# Fitting an antibody to a leucine-rich, charged helical surface

How do you cover a row of greasy leucines when lysine, arginine and acidic side chains stand among them? Burying hydrocarbon is favorable, but burying a charge without a partner is costly. That is the problem an antibody Fv faces at this mostly helical site on a plasmid stabilization protein from the Parcubacteria group.

Every structure and binding outcome here is a prediction from a modeled interface, and none is measured.

Target sequence: MNVQYREKALAQLLKLSLTERKRILDKIDFFAEQEQPLDFAKRLTGHESYRFRIGNYRAIFDIEEGEIVVLLVVKREGAYRNL

Starting design: VH: DVQLQESGPSLVKPSQTLSLTCSVTGDSITSGFRSWIRKFPGNRLEYMGYVFHSGSADYNPSLKSRISITRDTSKNQYYLDLNSVTTEDTATYYCANNGIAYWGQGTLVTVSA VL: DIVLTQSPATLSVTPGNSVSLSCRASQSVSSMLHWYQQKSHESPRLLIKATKYRESGIPSRFSGSGSGTDFTLSINSVETEDFGMYFCQQSYSLPLTFGGGTKLEIK

Numbering runs sequentially along each chain, not by an antibody scheme. Antibody residues carry VH or VL, and unprefixed residues belong to the target.

Initially, the VL loops meet Leu10, Arg21 and Leu25, VH CDR-H3 touches Leu14, and both chains converge on Leu18. This design is the current lead until a mutant outranks it.

## VL Y53F + VL L94H

VL Tyr53, in CDR-L2, rests on Leu10 and hydrogen-bonds to the Tyr5 backbone. VL Leu94, in CDR-L3, sits against Leu18. The pair brings a gain in predicted affinity and becomes the current lead.

VL Phe53 gives up the hydrogen bond but lies along Arg6, Glu7 and Leu10. VL His94 only grazes Leu18, and VH Phe52 loses Leu16. Broader ring packing may explain the gain, though neither mutation is tested alone.

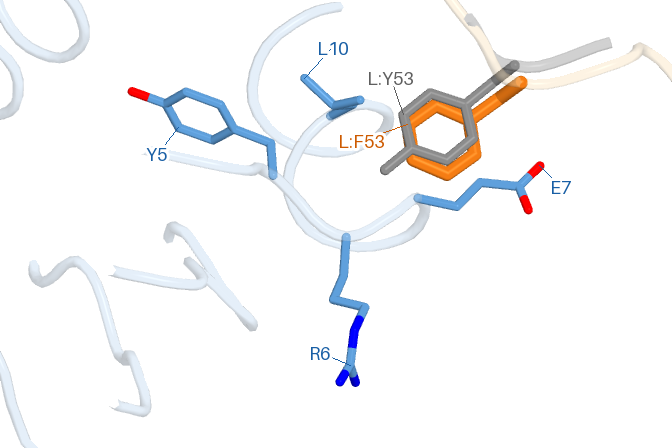
VL Y53F beside target Tyr5, Arg6, Glu7 and Leu10, with the old side chain gray, the new one orange and target residues blue. In every panel, a dashed line is a polar contact in that particular model; the text follows the consensus of the predictions, so the two can differ.

## VH S31N + VL S93A

VH Ser31, in CDR-H1, has no steady contact, while VL Ser93, in CDR-L3, touches Lys22. These mutations seem inconsequential for predicted binding, so the current lead stays.

VH Asn31 also misses the target, VL Ala93 still meets Lys22, and VH Phe52 regains Leu16. The VL serine's hydroxyl appears dispensable.

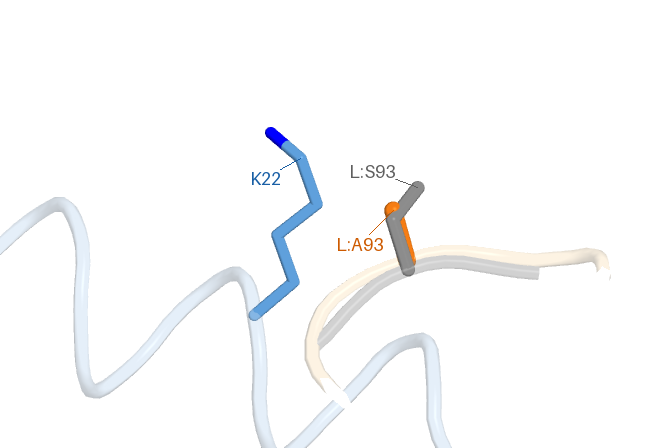
VL S93A beside target Lys22.

## VH Y50W + VH F52L

In CDR-H2, VH Tyr50 covers Leu18 and VH Phe52 leans on Ser17. This mutant is worth a look because it severely impairs predicted binding. It is dropped.

Neither new side chain holds a steady contact. Tryptophan may be too broad for the tyrosine's place and leucine too short to reach Ser17, but the two effects cannot be separated here.

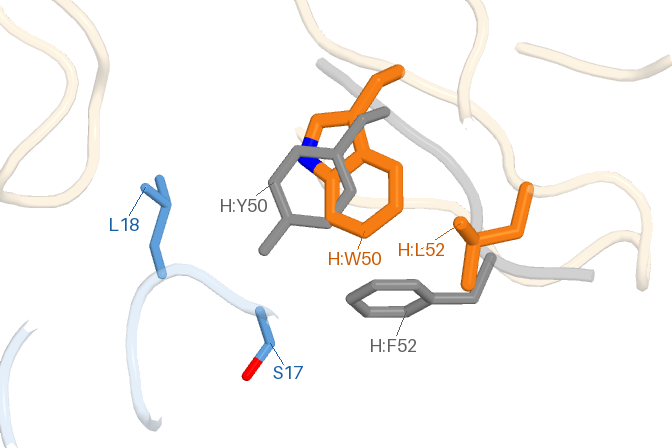
VH Y50W and VH F52L with target Ser17 and Leu18.

## VH F52W + VL S31R

VH Phe52 again starts against Ser17, and VL Ser31, in CDR-L1, skims Tyr5 and Leu10. Computed binding is essentially unaltered, and the current lead stands.

VH Trp52 reaches Leu16 as well as Ser17. VL Arg31 lies on Tyr5, hydrogen-bonds to the Val3 backbone and forms a salt bridge with Asp29. VL Met32 picks up Leu14, but VL Lys49 stops packing on Glu7 and VL Lys52 loses its bond to Gln4. Those losses, plus the cost of stripping water from arginine, may cancel the gains.

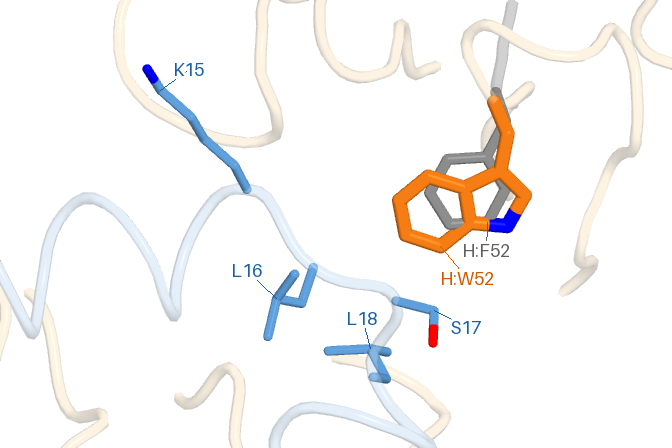
VH F52W near target Lys15, Leu16, Ser17 and Leu18.

## VH G32H + VL S31I

VH Gly32, in CDR-H1, barely reaches Lys15, and VL Ser31 only brushes Tyr5 and Leu10. Predicted affinity is higher, making this mutant the current lead.

VH His32 has no steady contact, whereas VL Ile31 settles on Tyr5. Next door, VL Met32 gains Leu13 and Leu14, although VL Lys49 loses its packing on Glu7. Fuller hydrophobic coverage by CDR-L1 is a plausible cause, but the histidine could help indirectly.

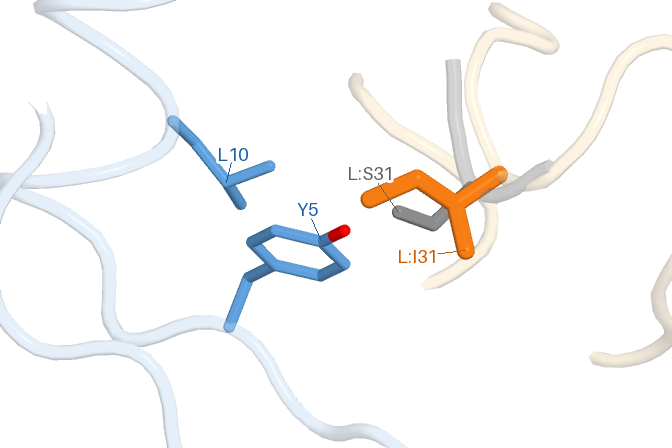
VL S31I with target Tyr5 and Leu10.

## VL M32Y + VL H94L

VL Met32 now spans Leu10, Leu13, Leu14, Arg21 and Leu25, while VL His94 rests on Leu18. Predicted engagement wanes sharply, and the mutant is discarded.

No reliable bound structure emerges. VL Leu94 was accommodated in the starting design, so suspicion falls on VL Tyr32. A rigid ring probably cannot thread between the leucines as methionine does.

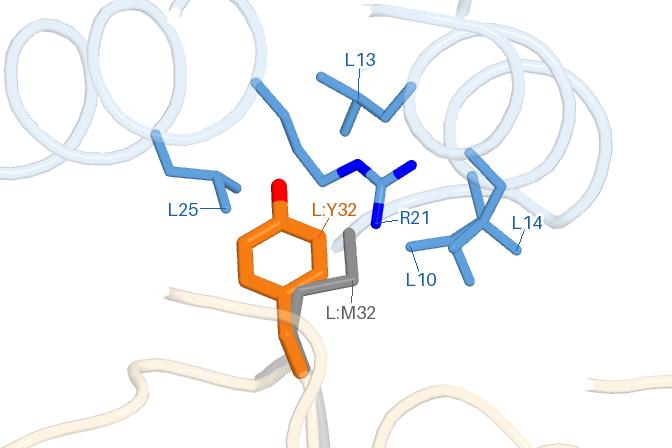
VL M32Y laid onto the current lead's pose, with target Leu10, Leu13, Leu14, Arg21 and Leu25.

## VL F53P + VL Y92E

VL Phe53 covers Leu10. VL Tyr92, in CDR-L3, lies across Lys22, Leu25 and Asp26, hydrogen-bonding to the last. The result is a large loss of predicted affinity, so neither mutation is kept.

This complex cannot be modeled with confidence. Two aromatic surfaces vanish at once, proline may distort CDR-L2, and glutamate would put a negative charge near Asp26. Any of these could contribute.

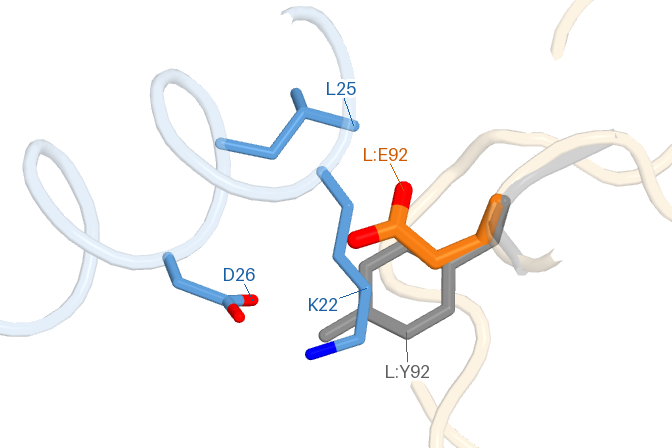
VL Y92E laid onto the current lead's pose, with target Lys22, Leu25 and Asp26.

## VL S93A + VL H94Q

These CDR-L3 neighbors touch Lys22 and Leu18, respectively. Changing both seems to make little difference to predicted binding, and the current lead remains.

VL Ala93 and VL Gln94 keep the same partners. Glutamine can apparently cover the edge of Leu18 about as well as histidine.

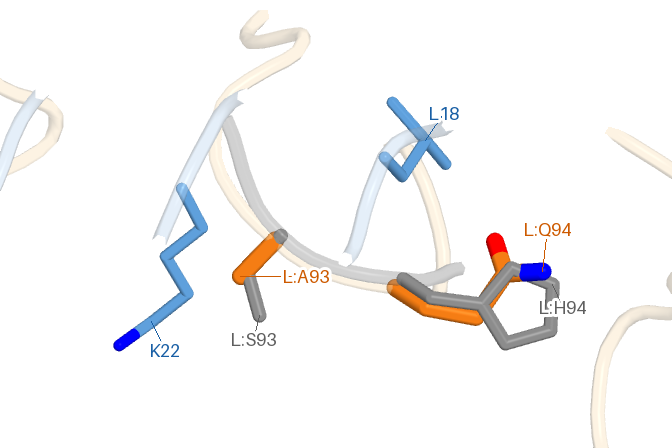
VL S93A and VL H94Q with target Leu18 and Lys22.

## VL M32I + VL K49H

VL Met32 reaches across the leucine patch, and the framework residue VL Lys49 grazes Glu7. The pair impairs predicted binding and is set aside.

VL His49 packs against Glu7, but VL Ile32 retains only Leu25, and VH Ile100 loses Leu14. Hydrophobicity alone seems insufficient at VL position 32, where a shorter, branched chain lacks methionine's reach. Removing the lysine's charge may also matter.

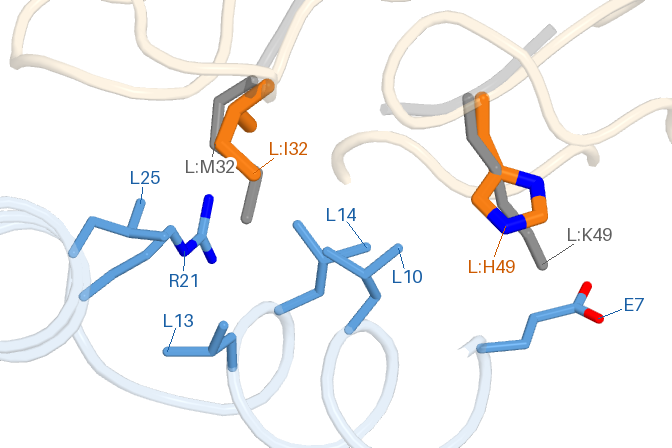
VL M32I and VL K49H with target Glu7, Leu10, Leu13, Leu14, Arg21 and Leu25.

## VH F33L + VL M32Q

VH Phe33, in CDR-H1, lies against Leu16 and Ser17, and VL Met32 occupies the leucine patch. Computed binding is far weaker, and the current lead is retained.

There is no trustworthy pose to inspect. Glutamine approximates methionine's length but would bury a polar amide among leucines. The loss of the VH ring could be costly too.

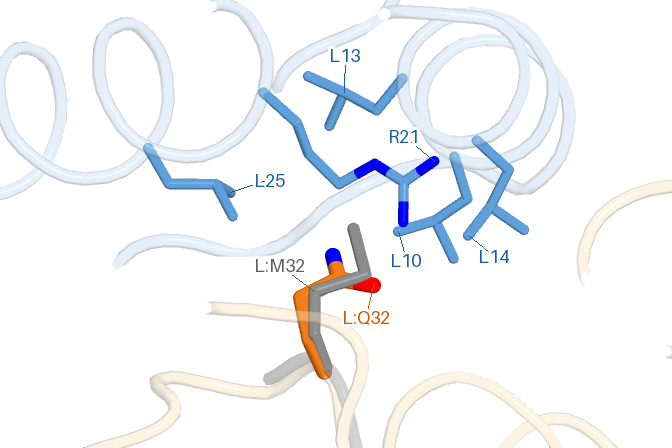
VL M32Q laid onto the current lead's pose, with target Leu10, Leu13, Leu14, Arg21 and Leu25.

## VL I31L + VL K52N

VL Ile31 sits on Tyr5, and VL Lys52, in CDR-L2, hydrogen-bonds to Gln4. Predicted affinity is similar to the current lead's, so the mutant is not adopted.

VL Leu31 keeps the Tyr5 contact, while VL Asn52 has no steady partner. Either aliphatic isomer seems to serve, and the Gln4 bond may be worth little because water can replace it.

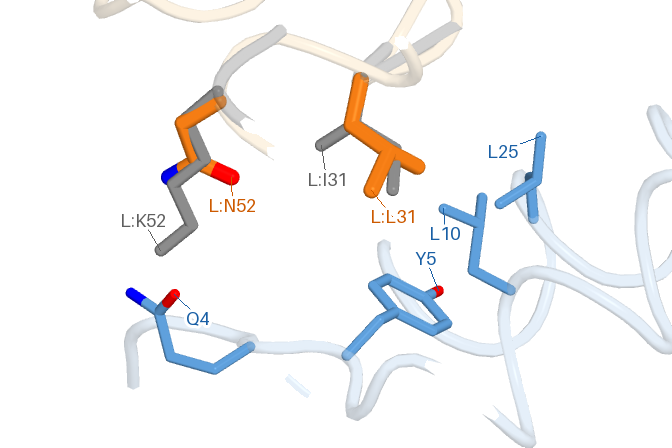
VL I31L and VL K52N with target Gln4, Tyr5, Leu10 and Leu25.

## VH F52S + VH I100L + VL L96I

VH Phe52 now only skims Lys15 and Ser17. VH Ile100, in CDR-H3, meets Leu14, and VL Leu96, in CDR-L3, meets Leu18. Predicted engagement persists about unchanged, as does the current lead.

VL Ile96 preserves the Leu18 contact, but neither new VH residue holds onto the target. Both VH positions therefore look secondary, which points toward VH Y50W as the likelier problem in the earlier CDR-H2 pair.

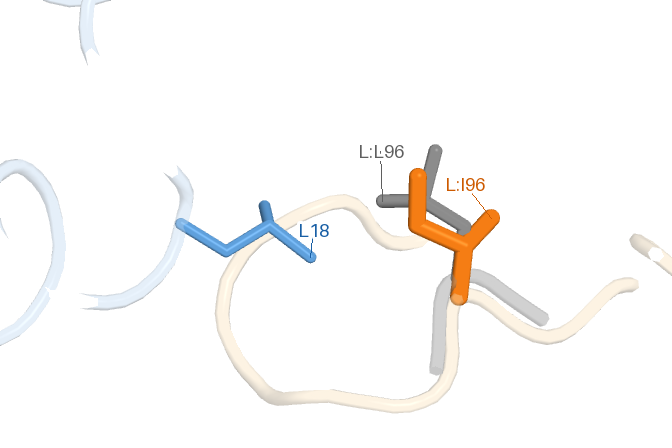
VL L96I beside target Leu18.

## VL H34S + VL Y92N

VL His34, in CDR-L1, just reaches Leu14. VL Tyr92 covers Lys22, Leu25 and Asp26 and bonds to the aspartate. Predicted affinity falls, and the pair is dropped.

VL Ser34 loses contact, and VL Asn92 merely brushes the tyrosine's former partners and Leu18. VL Ser30 gains a hydrogen bond to Asp29, but VL Met32 loses Leu13 and Leu14, and VH Ile100 also loses Leu14. The smaller residues probably leave the helical face underpacked.

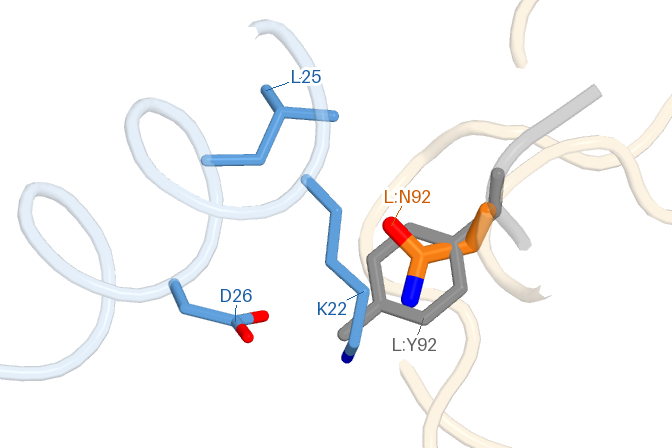
VL Y92N with target Lys22, Leu25 and Asp26.

## VH F33T + VL S30T + VL I31Y

VH Phe33 rests on Leu16 and Ser17. In CDR-L1, VL Ser30 grazes Leu25 and Asp29, and VL Ile31 sits on Tyr5. The combination seems strongly unfavorable to predicted binding and is not kept.

VL Thr30 behaves much like serine, and VL Tyr31 keeps Tyr5 while bonding to the Val3 backbone. VH Thr33, however, only skims Lys15. The missing phenylalanine is the most visible explanation, though it is not isolated.

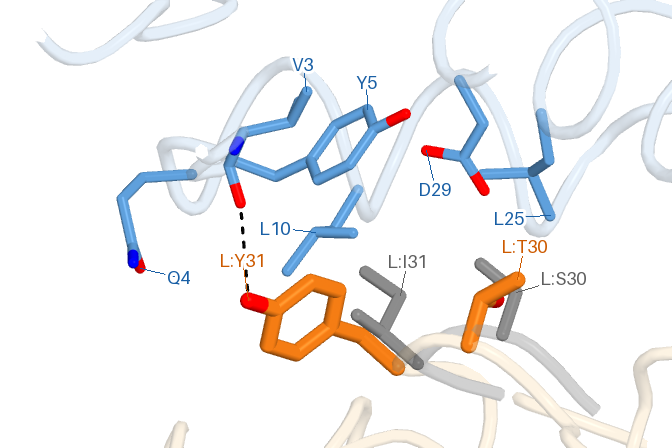
VL I31Y and VL S30T with target Val3, Gln4, Tyr5, Leu10, Leu25 and Asp29.

## VL K52T + VL S91R

VL Lys52 bonds to Gln4. VL Ser91, in CDR-L3, hydrogen-bonds to Arg21 through both backbone and side chain. This mutant badly impairs predicted binding, leaving the current lead in place.

It yields no dependable complex. Since the Gln4 bond was expendable earlier, VL Arg91 is the stronger suspect: it would crowd a large positive group against Arg21.

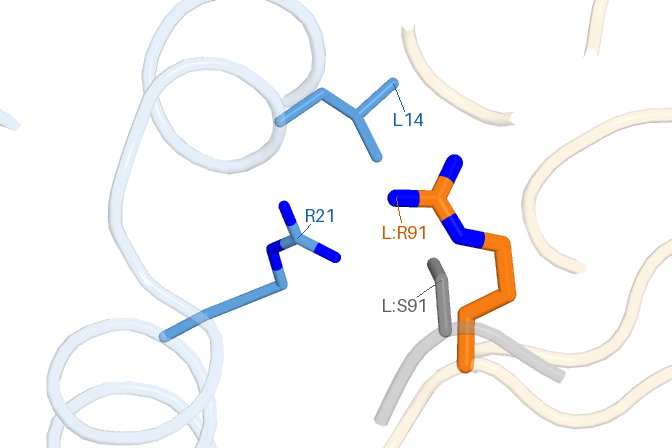
VL S91R with target Leu14 and Arg21.

## VL H34Y + VL F53N

VL His34 lightly touches Leu14, and VL Phe53 covers Leu10. Computed binding is weaker, so both mutations are left behind.

VL Tyr34 still only grazes Leu14, and VL Asn53 makes glancing contact with Tyr5 and Leu10. A small amide is probably poor cover for leucine. VL Ser30 again bonds to Asp29, while VL Met32 loses Leu13 and Leu14 and VH Ile100 loses Leu14. The same shifts accompanied VL H34S, suggesting that the histidine supports nearby packing.

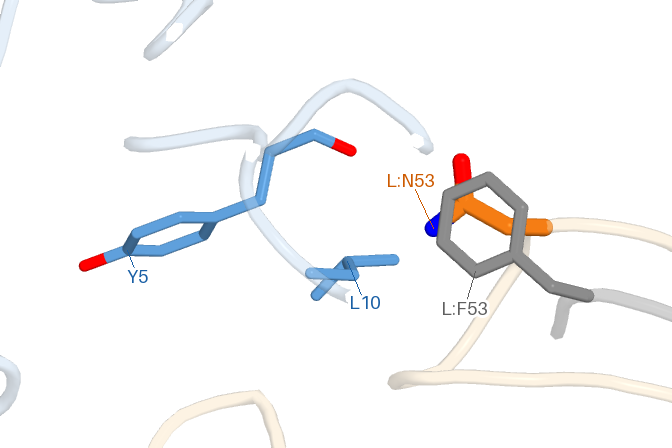
VL F53N with target Tyr5 and Leu10.

## VH A101K + VL K52N + VL L96I

VH Ala101, in CDR-H3, has no steady contact. VL Lys52 bonds to Gln4, and VL Leu96 rests on Leu18. Predicted affinity is higher, and this mutant becomes the current lead.

Neither VH Lys101 nor VL Asn52 holds a target contact, VL Ile96 keeps Leu18, and VL Ser30 bonds to Asp29. The contacts do not explain the gain well: that bond also appeared in weaker mutants, and both VL mutations appeared in neutral ones. An indirect effect of VH Lys101 is possible but unproven.

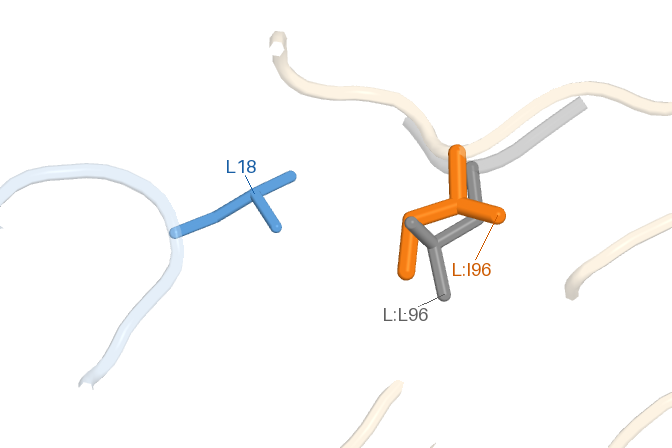
VL L96I against target Leu18.

## The resulting design

The best design is that last mutant, which carries VH G32H + A101K and VL S31I + K52N + Y53F + L94H + L96I. Its interface is modeled with confidence, and its predicted binding is far better than the starting design's.

Final sequence: VH: DVQLQESGPSLVKPSQTLSLTCSVTGDSITSHFRSWIRKFPGNRLEYMGYVFHSGSADYNPSLKSRISITRDTSKNQYYLDLNSVTTEDTATYYCANNGIKYWGQGTLVTVSA VL: DIVLTQSPATLSVTPGNSVSLSCRASQSVSIMLHWYQQKSHESPRLLIKATNFRESGIPSRFSGSGSGTDFTLSINSVETEDFGMYFCQQSYSHPITFGGGTKLEIK

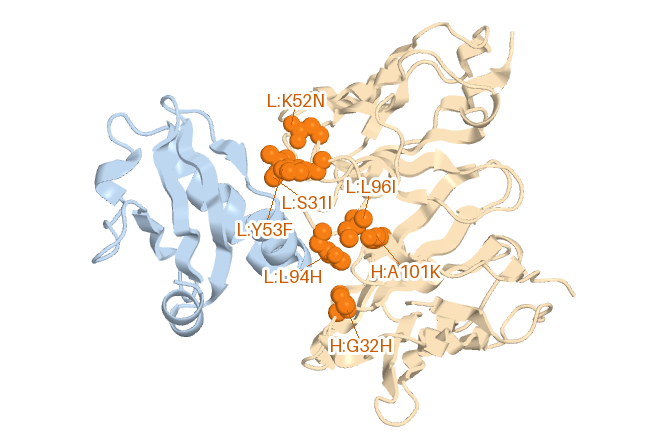
The final complex, with the target pale blue, the antibody pale orange and side chains that differ from the start as orange spheres.

## What this target wants

The predictions favor a long, flexible, nonpolar side chain at VL position 32, where methionine spans four leucines and Arg21. Around it, they favor an aliphatic VL residue 31 on Tyr5, VL Phe53 over Leu10, and VL Tyr92 along Lys22, Leu25 and Asp26. Leu18 is best covered by VH Tyr50 with leucine or isoleucine at VL position 96.

The favored polar partners are a small VL Ser91 for Arg21 and VL Lys49 for Glu7. VH Phe33 and VL His34 also look worth keeping, while VH position 52 and VL positions 93 and 94 appear more forgiving.

Because every mutant combines changes, the warnings are inferences. The predictions disfavor rigid, branched or polar replacements for VL Met32, shrinking the rings at VH position 33 or VL positions 53 and 92, and placing like charges beside Arg21 or Asp26. Extra peripheral hydrogen bonds do not appear to make up for lost coverage of the leucines.